# A nanobody against a Streptomyces anti-sigma factor antagonist

An arginine projects from a helix of this target, offering a binder both a positive charge and a long hydrocarbon stem. Near it lie isoleucines and a loop bearing a phenylalanine. The protein is an anti-sigma factor antagonist from Streptomyces, and the binder is a nanobody.

Target sequence: MSEREPNLDVDVEIRDARTAVLSVAGELDMDTAGRLADHLAEQLGEGRHHLVLDLSALGFMDSSGLNVLIRSVHRAREAGGDLYLAAPNPAVRRILEITGVTTTLPPHDHLAQALAAAGGGR

Starting nanobody: EVQLVESGGGLVQAGGSLRLFCAASGFTEEALLSAWLRQAPGKRREWVALITREGITEYADSVKDRFTISRDNAKNTVSLQMNSLKPEDTAIYFCARLLSDLRFLWGQGTQVTVSS

This is the structural model for those sequences.
Amino acid sequence: MSEREPNLDVDVEIRDARTAVLSVAGELDMDTAGRLADHLAEQLGEGRHHLVLDLSALGFMDSSGLNVLIRSVHRAREAGGDLYLAAPNPAVRRILEITGVTTTLPPHDHLAQALAAAGGGR
Amino acid sequence: EVQLVESGGGLVQAGGSLRLFCAASGFTEEALLSAWLRQAPGKRREWVALITREGITEYADSVKDRFTISRDNAKNTVSLQMNSLKPEDTAIYFCARLLSDLRFLWGQGTQVTVSS
Repeated sequence: MSEREPNLDVDVEIRDARTAVLSVAGELDMDTAGRLADHLAEQLGEGRHHLVLDLSALGFMDSSGLNVLIRSVHRAREAGGDLYLAAPNPAVRRILEITGVTTTLPPHDHLAQALAAAGGGR
Repeated sequence: EVQLVESGGGLVQAGGSLRLFCAASGFTEEALLSAWLRQAPGKRREWVALITREGITEYADSVKDRFTISRDNAKNTVSLQMNSLKPEDTAIYFCARLLSDLRFLWGQGTQVTVSS
């Protein structure tokens, strides 16, 4: 019954040699954020440096999740790619805004926009 | 350790109303954001409503125009007025508060059951 029982599912879709989509469901907290970090690091190590994070099924996140996002965007950009956030719900969007993360990682409202950014041109 | 405590849950017929309350068990700083979430049987917990320190409110589409989140700063409480309740609103309702160090305080949850 405790709020300390949330789970996380991460589904990885490889789009091409440079790009992966990670669909996240559940909550990002101290117990689950490492699992997302591991998935992102794996994709970067495989050469996919453009990482789209579909947040449409993510219900909530805390500072542990925020730290993973910030660290991962820096790693993706250092590798010559980027991290793209898609479709956060209003609660997640407000948390990103209040914590200042949107300055570094402005989200796209829709997955299609994030995919276009990841695949667009260069 | 300060905890959030929900109250006001119970059994109600469809079309009815309930008001949930969320209070802290002791002193807490002013929250940057307060929220209500819910978890229906067999489903993941989902966000329902939030209110920021500045008074900005947001609602999930499924509850918009039926639920109202409010804050009483003098009593350090947050409430959720739930009108026109439907069987699909049946869930355990949790309150949460985002503190200045970016951690959330969580409540233990209160059961709301809406019978058809």

Every structure and binding effect described here is computed, and none is measured. Numbering is sequential along each chain and follows no antibody scheme.

In the starting model, the nanobody's CDR1 and CDR2 meet the helix carrying target Arg94 and Ile98, while CDR3 reaches target Phe60, Asp62, Ile95 and Thr99. The framework takes part too, with binder Arg44 and Arg45 forming salt bridges to target Asp9 and Glu27. Each candidate is made from the incumbent, the best design so far, and compared with it. All swaps are in the binder.

## 1. Position 98 in CDR3

Binder Leu98 only grazes the target's Ile98. How does a candidate with histidine in place of Leu98 compare with the incumbent?

It probably matches the incumbent, which stays. The histidine hydrogen-bonds to the backbone of target Met61 and rests against Asp62 and Ile95. Binder Ala35 gains contact with target Phe60, but binder Phe104 loses target Ile95 and binder Trp106 loses Phe60. The gains and losses may simply cancel.

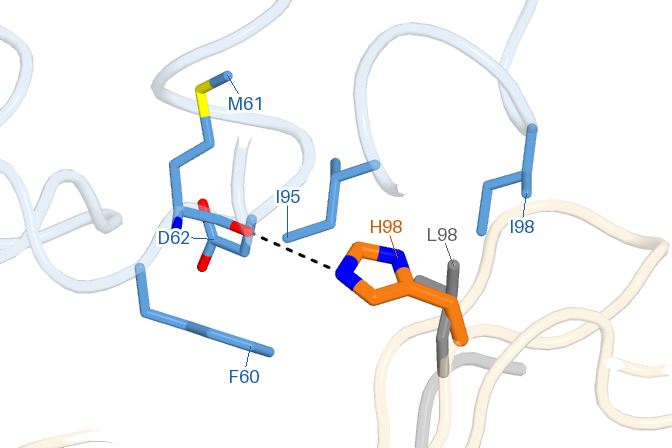
Histidine (orange) in place of binder Leu98 (gray), with target Phe60, Met61, Asp62, Ile95 and Ile98 in blue. Here and below, any dashes link polar atoms that lie close in one sampled model; the text goes by what most predictions agree on, which may be fewer bonds.

## 2. Position 32 in CDR1

Binder Leu32 lies against target Ile98. Can arginine go in place of Leu32 without a predicted loss of binding?

Yes, binding should hold steady, and the incumbent is kept. Arginine preserves the contact with target Ile98 and hydrogen-bonds to its backbone. Elsewhere, the backbone of binder Leu102 gains a hydrogen bond to target Ser63, while binder Arg44 leaves target Ala25. Arginine's stem can apparently stand in for leucine, with no net benefit from its polar tip.

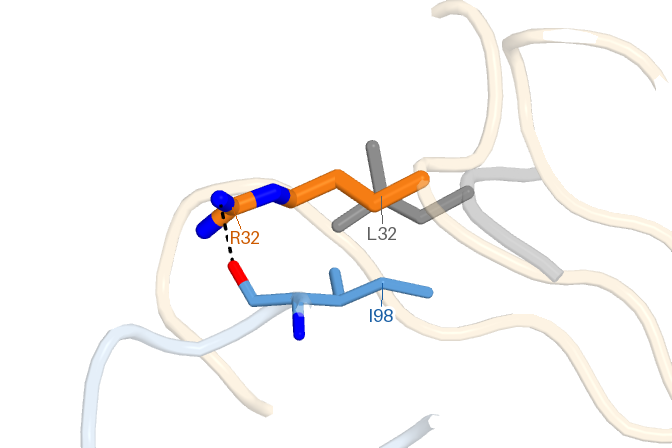
Arginine in place of binder Leu32, beside target Ile98.

## 3. Positions 32, 33 and 58

This candidate has tyrosine in place of Leu32, methionine in place of Leu33 and leucine in place of Glu58. Both original CDR1 leucines touch target Ile98, and Leu33 also touches Arg94. In CDR2, Glu58 forms salt bridges with target Arg93 and Arg94. Where does the candidate stand?

It is predicted to fall far behind the incumbent, and the model cannot place it reliably. Removing an acid beside the arginines could hurt, as could reshaping the hydrophobic contact, but no single swap can be blamed.

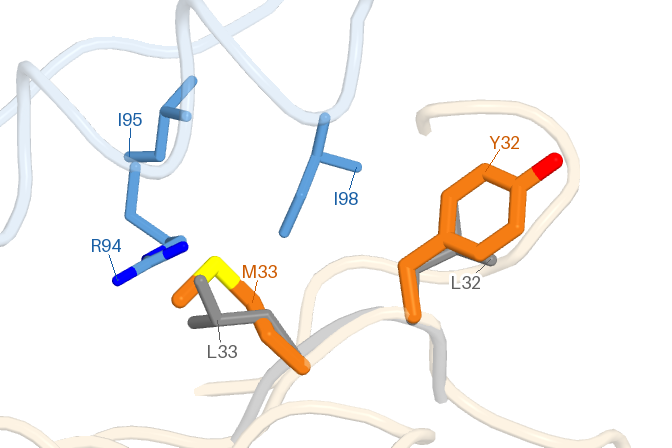
Tyrosine in place of binder Leu32 and methionine in place of Leu33, laid onto the earlier design's pose near target Arg94, Ile95 and Ile98.

## 4. Positions 32, 50 and 103

Here isoleucine goes in place of Leu32, aspartate in place of Leu50 and threonine in place of Arg103. Leu32 touches target Ile98, Leu50 in CDR2 covers target Ala91 and Arg94, and Arg103 in CDR3 brushes target Ser63. How do these swaps change affinity?

They probably lower it sharply, and none is kept. No dependable binding geometry emerges. Burying an aspartate where leucine makes nonpolar contact is a plausible cost, although the other swaps may contribute.

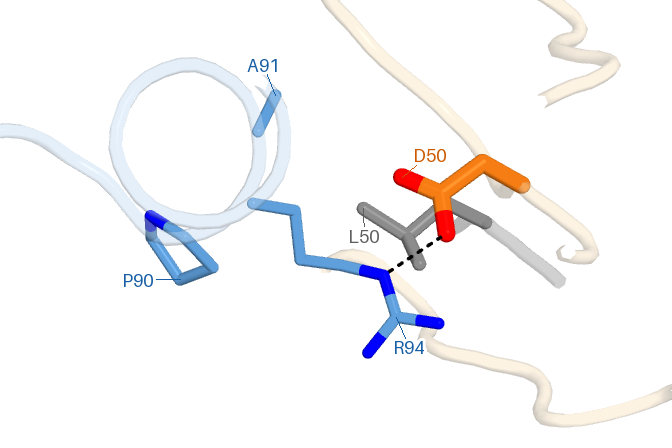
Aspartate in place of binder Leu50, near target Pro90, Ala91 and Arg94.

## 5. Position 50 in CDR2

Binder Leu50 sits against target Ala91 and Arg94. With methionine in place of Leu50, is predicted binding stronger or weaker?

It is weaker, so leucine stays. The candidate's placement is too uncertain to read contacts from. Methionine is also hydrophobic, which suggests that shape matters here, and its flexible, unbranched chain may fit less snugly.

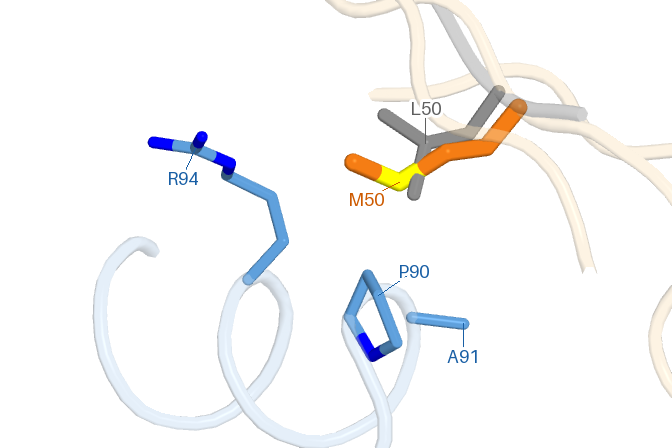
Methionine in place of binder Leu50, near target Pro90, Ala91 and Arg94.

## 6. Position 98 in CDR3

Binder Leu98 makes only glancing contact with target Ile98. How does aspartate in place of Leu98 fare against the incumbent?

It probably underperforms by a wide margin and is dropped. The model finds no convincing complex. Histidine is tolerated here, so polarity alone seems an unlikely cause. A negative charge may be poorly suited to a spot near the target's isoleucines and acidic Asp62.

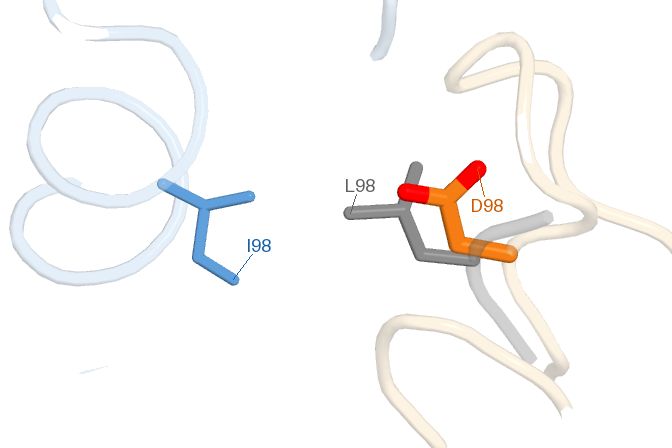
Aspartate in place of binder Leu98, near target Ile98.

## 7. Position 58 in CDR2

Binder Glu58 pairs with target Arg93 and Arg94. Can glutamine go in place of Glu58 without sacrificing binding?

No, binding likely drops, and glutamate remains. How this candidate docks is unclear. Glutamine has nearly the same shape but no charge, so lost attraction to the arginines is a reasonable inference.

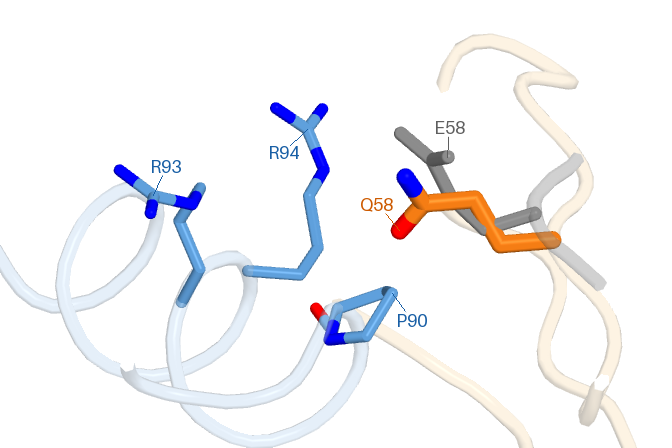
Glutamine in place of binder Glu58, near target Pro90, Arg93 and Arg94.

## 8. Position 102 in CDR3

Binder Leu102 leans on target Thr99. Where does alanine in place of Leu102 leave the candidate relative to the incumbent?

The prediction puts it ahead, and it becomes the incumbent. Ala102 gives up target Thr99 and settles against Ser63, with a hydrogen bond between their backbones. A small side chain may let the loop sit closer. That is probably more than a matter of the bond alone, since the Arg32 candidate also bonds to Ser63 without a net gain.

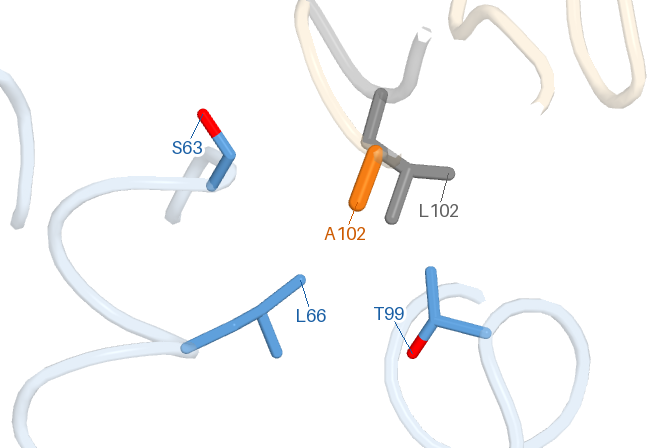
Alanine in place of binder Leu102, with target Ser63, Leu66 and Thr99.

## 9. Position 58 in CDR2

In the new incumbent, binder Glu58 touches target Pro90 and forms a salt bridge with Arg94. How does aspartate in place of Glu58 change affinity?

It probably lowers it, so the swap is discarded. Aspartate still touches target Pro90 but loses the salt bridge. It is one carbon shorter than glutamate, and together with the glutamine result this suggests that both charge and reach matter in this setting.

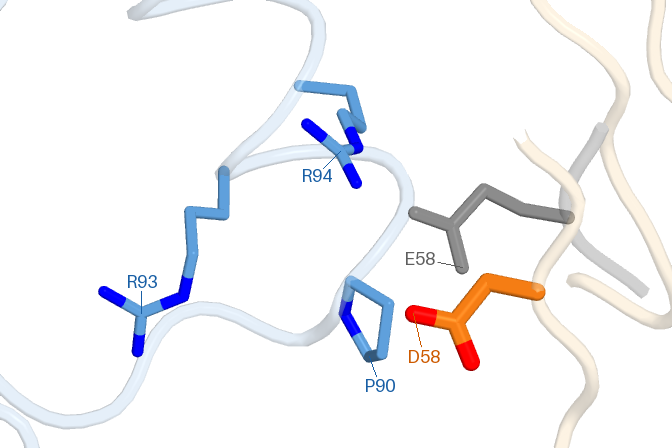
Aspartate in place of binder Glu58, near target Pro90, Arg93 and Arg94.

## 10. Positions 32, 58 and 104

This candidate carries proline in place of Leu32, glutamine in place of Glu58 and tyrosine in place of Phe104. Leu32 meets target Ile98, Glu58 meets target Pro90 and Arg94, and Phe104 in CDR3 nestles among target Phe60, Asp62 and Ile95. Is predicted binding stronger or weaker?

It is much weaker, with no trustworthy pose, and the incumbent stands. Glutamine is already unfavorable alone in the starting design. Proline may also distort CDR1, and tyrosine's hydroxyl may crowd its neighbors, but these effects cannot be separated.

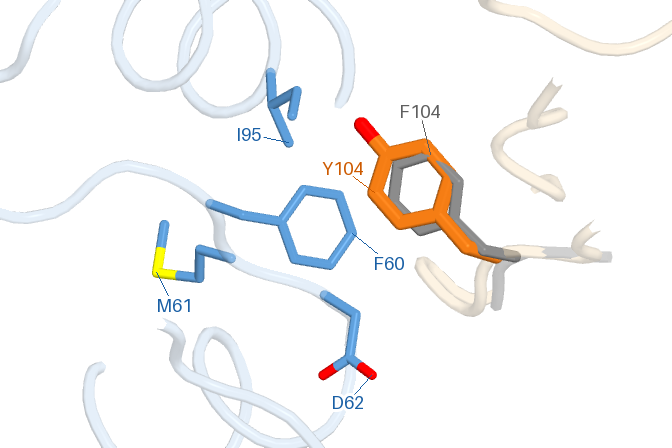
Tyrosine in place of binder Phe104, near target Phe60, Met61, Asp62 and Ile95.

## 11. Position 50 in CDR2

Binder Leu50 still covers target Ala91 and Arg94. How does phenylalanine in place of Leu50 compare with the incumbent?

It probably underperforms, and leucine is retained. The ring keeps both contacts and adds target Pro90, while binder Arg45 ends up near the like charge of target Arg4. That repulsion may offset the extra packing, though the link to such a distant swap is uncertain.

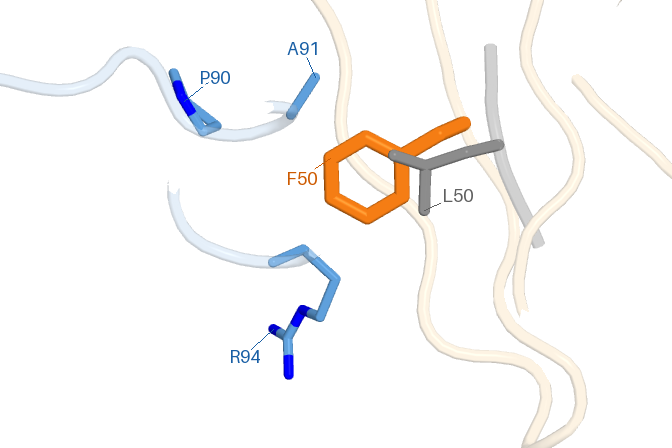
Phenylalanine in place of binder Leu50, against target Pro90, Ala91 and Arg94.

## 12. Position 35 in CDR1

Binder Ala35 has no consistent contact with the target. Can methionine go in place of Ala35 without a predicted loss of binding?

Yes, binding should improve greatly, and this candidate takes over as incumbent. Met35 only skims target Ala91, which does not explain so large a gain. It may fill space among the binder's own side chains and steady the binding surface.

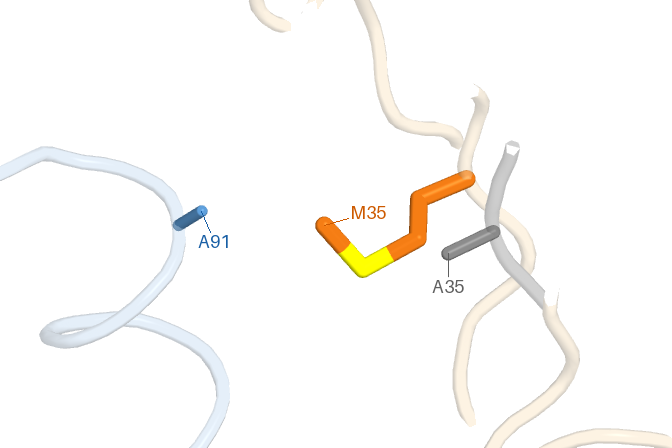
Methionine in place of binder Ala35, near target Ala91.

## 13. Position 56 in CDR2

Binder Ile56 rests on target Arg94. Where does the candidate with valine in place of Ile56 stand?

It is predicted to be level with the incumbent, so isoleucine stays. The shorter valine only just reaches target Arg94, suggesting that hydrophobic contact from this position contributes little.

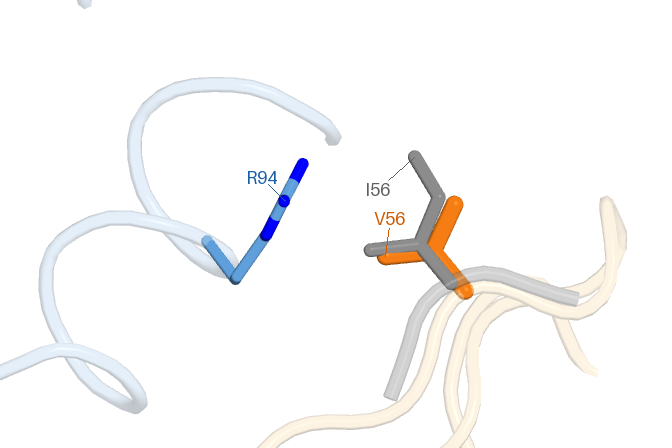
Valine in place of binder Ile56, beside target Arg94.

## 14. Position 57 in CDR2

Binder Thr57 makes no lasting contact with the target. How does isoleucine in place of Thr57 change affinity?

It probably leaves it unchanged, and the swap is not adopted. Isoleucine also stays clear of the target, so the added hydrophobic surface presumably has nothing there to meet.

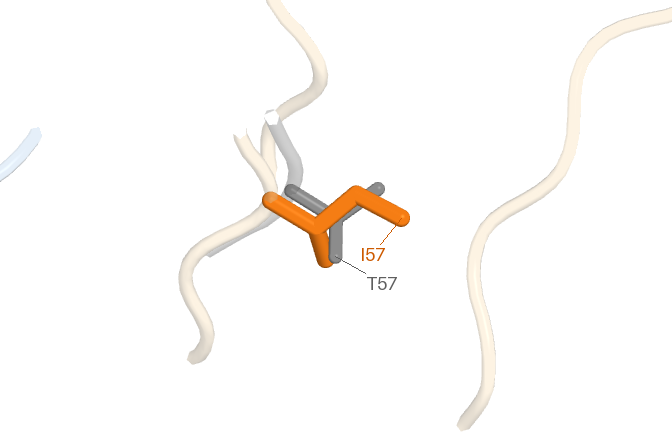
Isoleucine in place of binder Thr57, with no target residue close enough to be drawn.

## 15. Position 50 in CDR2

The incumbent now contains Met35, and its Leu50 touches target Ala91 and Arg94. With phenylalanine in place of Leu50, is predicted binding stronger or weaker?

It is stronger, making this the new incumbent. The ring again spans target Pro90, Ala91 and Arg94. This time binder Leu33 and Thr52 gain contact with Arg94, and the approach of binder Arg45 to target Arg4 does not appear. Binder Glu58 loses its salt bridge, which the packing apparently outweighs.

Only Met35 distinguishes this candidate from candidate 11, so it may help seat the ring. A swap's value can depend on the rest of the binder.

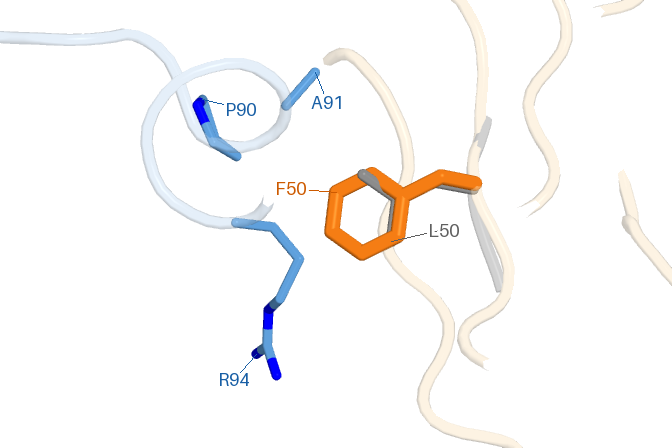
Phenylalanine in place of binder Leu50, with target Pro90, Ala91 and Arg94.

## 16. Position 33 in CDR1

Binder Leu33 fits against target Arg94 and Ile98. How does tyrosine in place of Leu33 measure up to the incumbent?

It probably underperforms badly and is set aside. The modelled complex is unreliable, so the cause is a guess: a large, rigid ring may not fit the space that leucine fills along the helix.

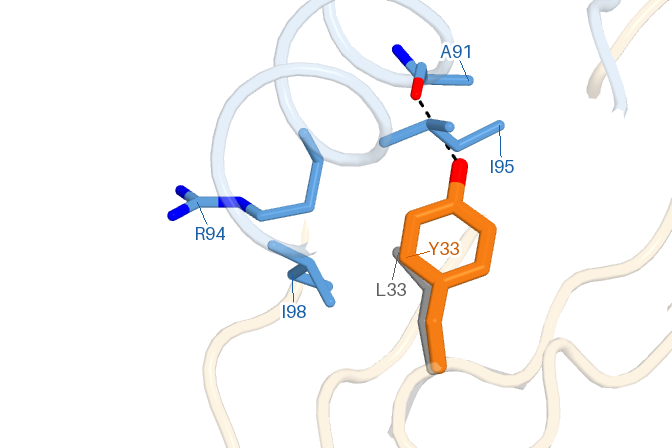
Tyrosine in place of binder Leu33, near target Ala91, Arg94, Ile95 and Ile98.

## 17. Positions 32, 56 and 98

This candidate has threonine in place of Leu32, glutamate in place of Ile56 and methionine in place of Leu98. Both leucines now press on target Ile98, while Ile56 lightly touches target Arg94. Can these swaps be made without a predicted loss of binding?

Yes, binding should improve, and all three are kept. Glu56 forms a salt bridge with target Arg94, and Met98 stretches across target Ile95, Ile98 and Thr99. Thr32 makes only faint contact with target Ile98, and binder Leu33 trades target Arg94 for Ile95. The restored charge pair and broader hydrophobic contact are both plausible contributors, but no swap is tested alone.

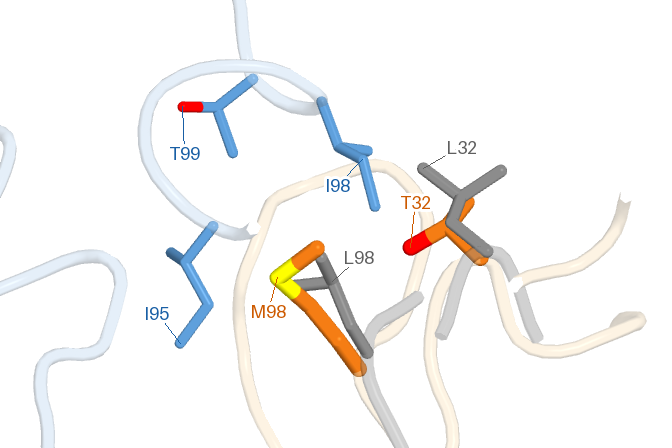
Methionine in place of binder Leu98 and threonine in place of Leu32, with target Ile95, Ile98 and Thr99.

## What the target wants from a binder

Candidate 17 is the best design overall. It carries Thr32, Met35, Phe50, Glu56, Met98 and Ala102, has a confidently modelled interface, and is predicted to bind far better than the starting nanobody.

Final nanobody: EVQLVESGGGLVQAGGSLRLFCAASGFTEEATLSMWLRQAPGKRREWVAFITREGETEYADSVKDRFTISRDNAKNTVSLQMNSLKPEDTAIYFCARMLSDARFLWGQGTQVTVSS

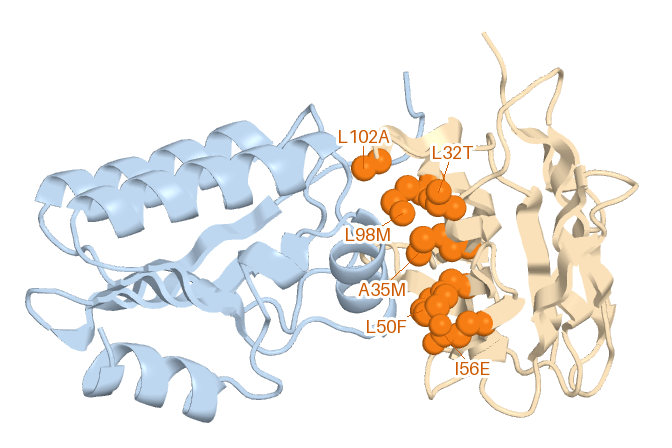
The final complex, with the target in pale blue, the binder in pale orange and side chains that differ from the start as orange spheres.

The predictions favor well-fitted hydrophobic side chains along the target's helix. Binder Leu33 and Met98 cover target Ile95 and Ile98, while binder Phe50 covers target Pro90, Ala91 and Arg94, provided Met35 accompanies it. They also favor a glutamate within reach of target Arg94, supplied first by binder position 58 and finally by 56, and a small residue at binder 102 that lets the backbone meet target Ser63.

Other contacts persist without being tested singly. Binder Phe104 and Trp106 lie against target Phe60, binder Trp47 meets target Pro90 and Ala91, and binder Arg44 and Arg45 pair with target Asp9 and Glu27. The models support keeping these aromatic and positive side chains, while binder positions 32 and 57 appear to allow some variety.

In the binder, the predictions argue against aspartate at 98, tyrosine at 33, methionine at 50 in the starting design, and shortening or neutralizing Glu58 while it holds the salt bridge to target Arg94.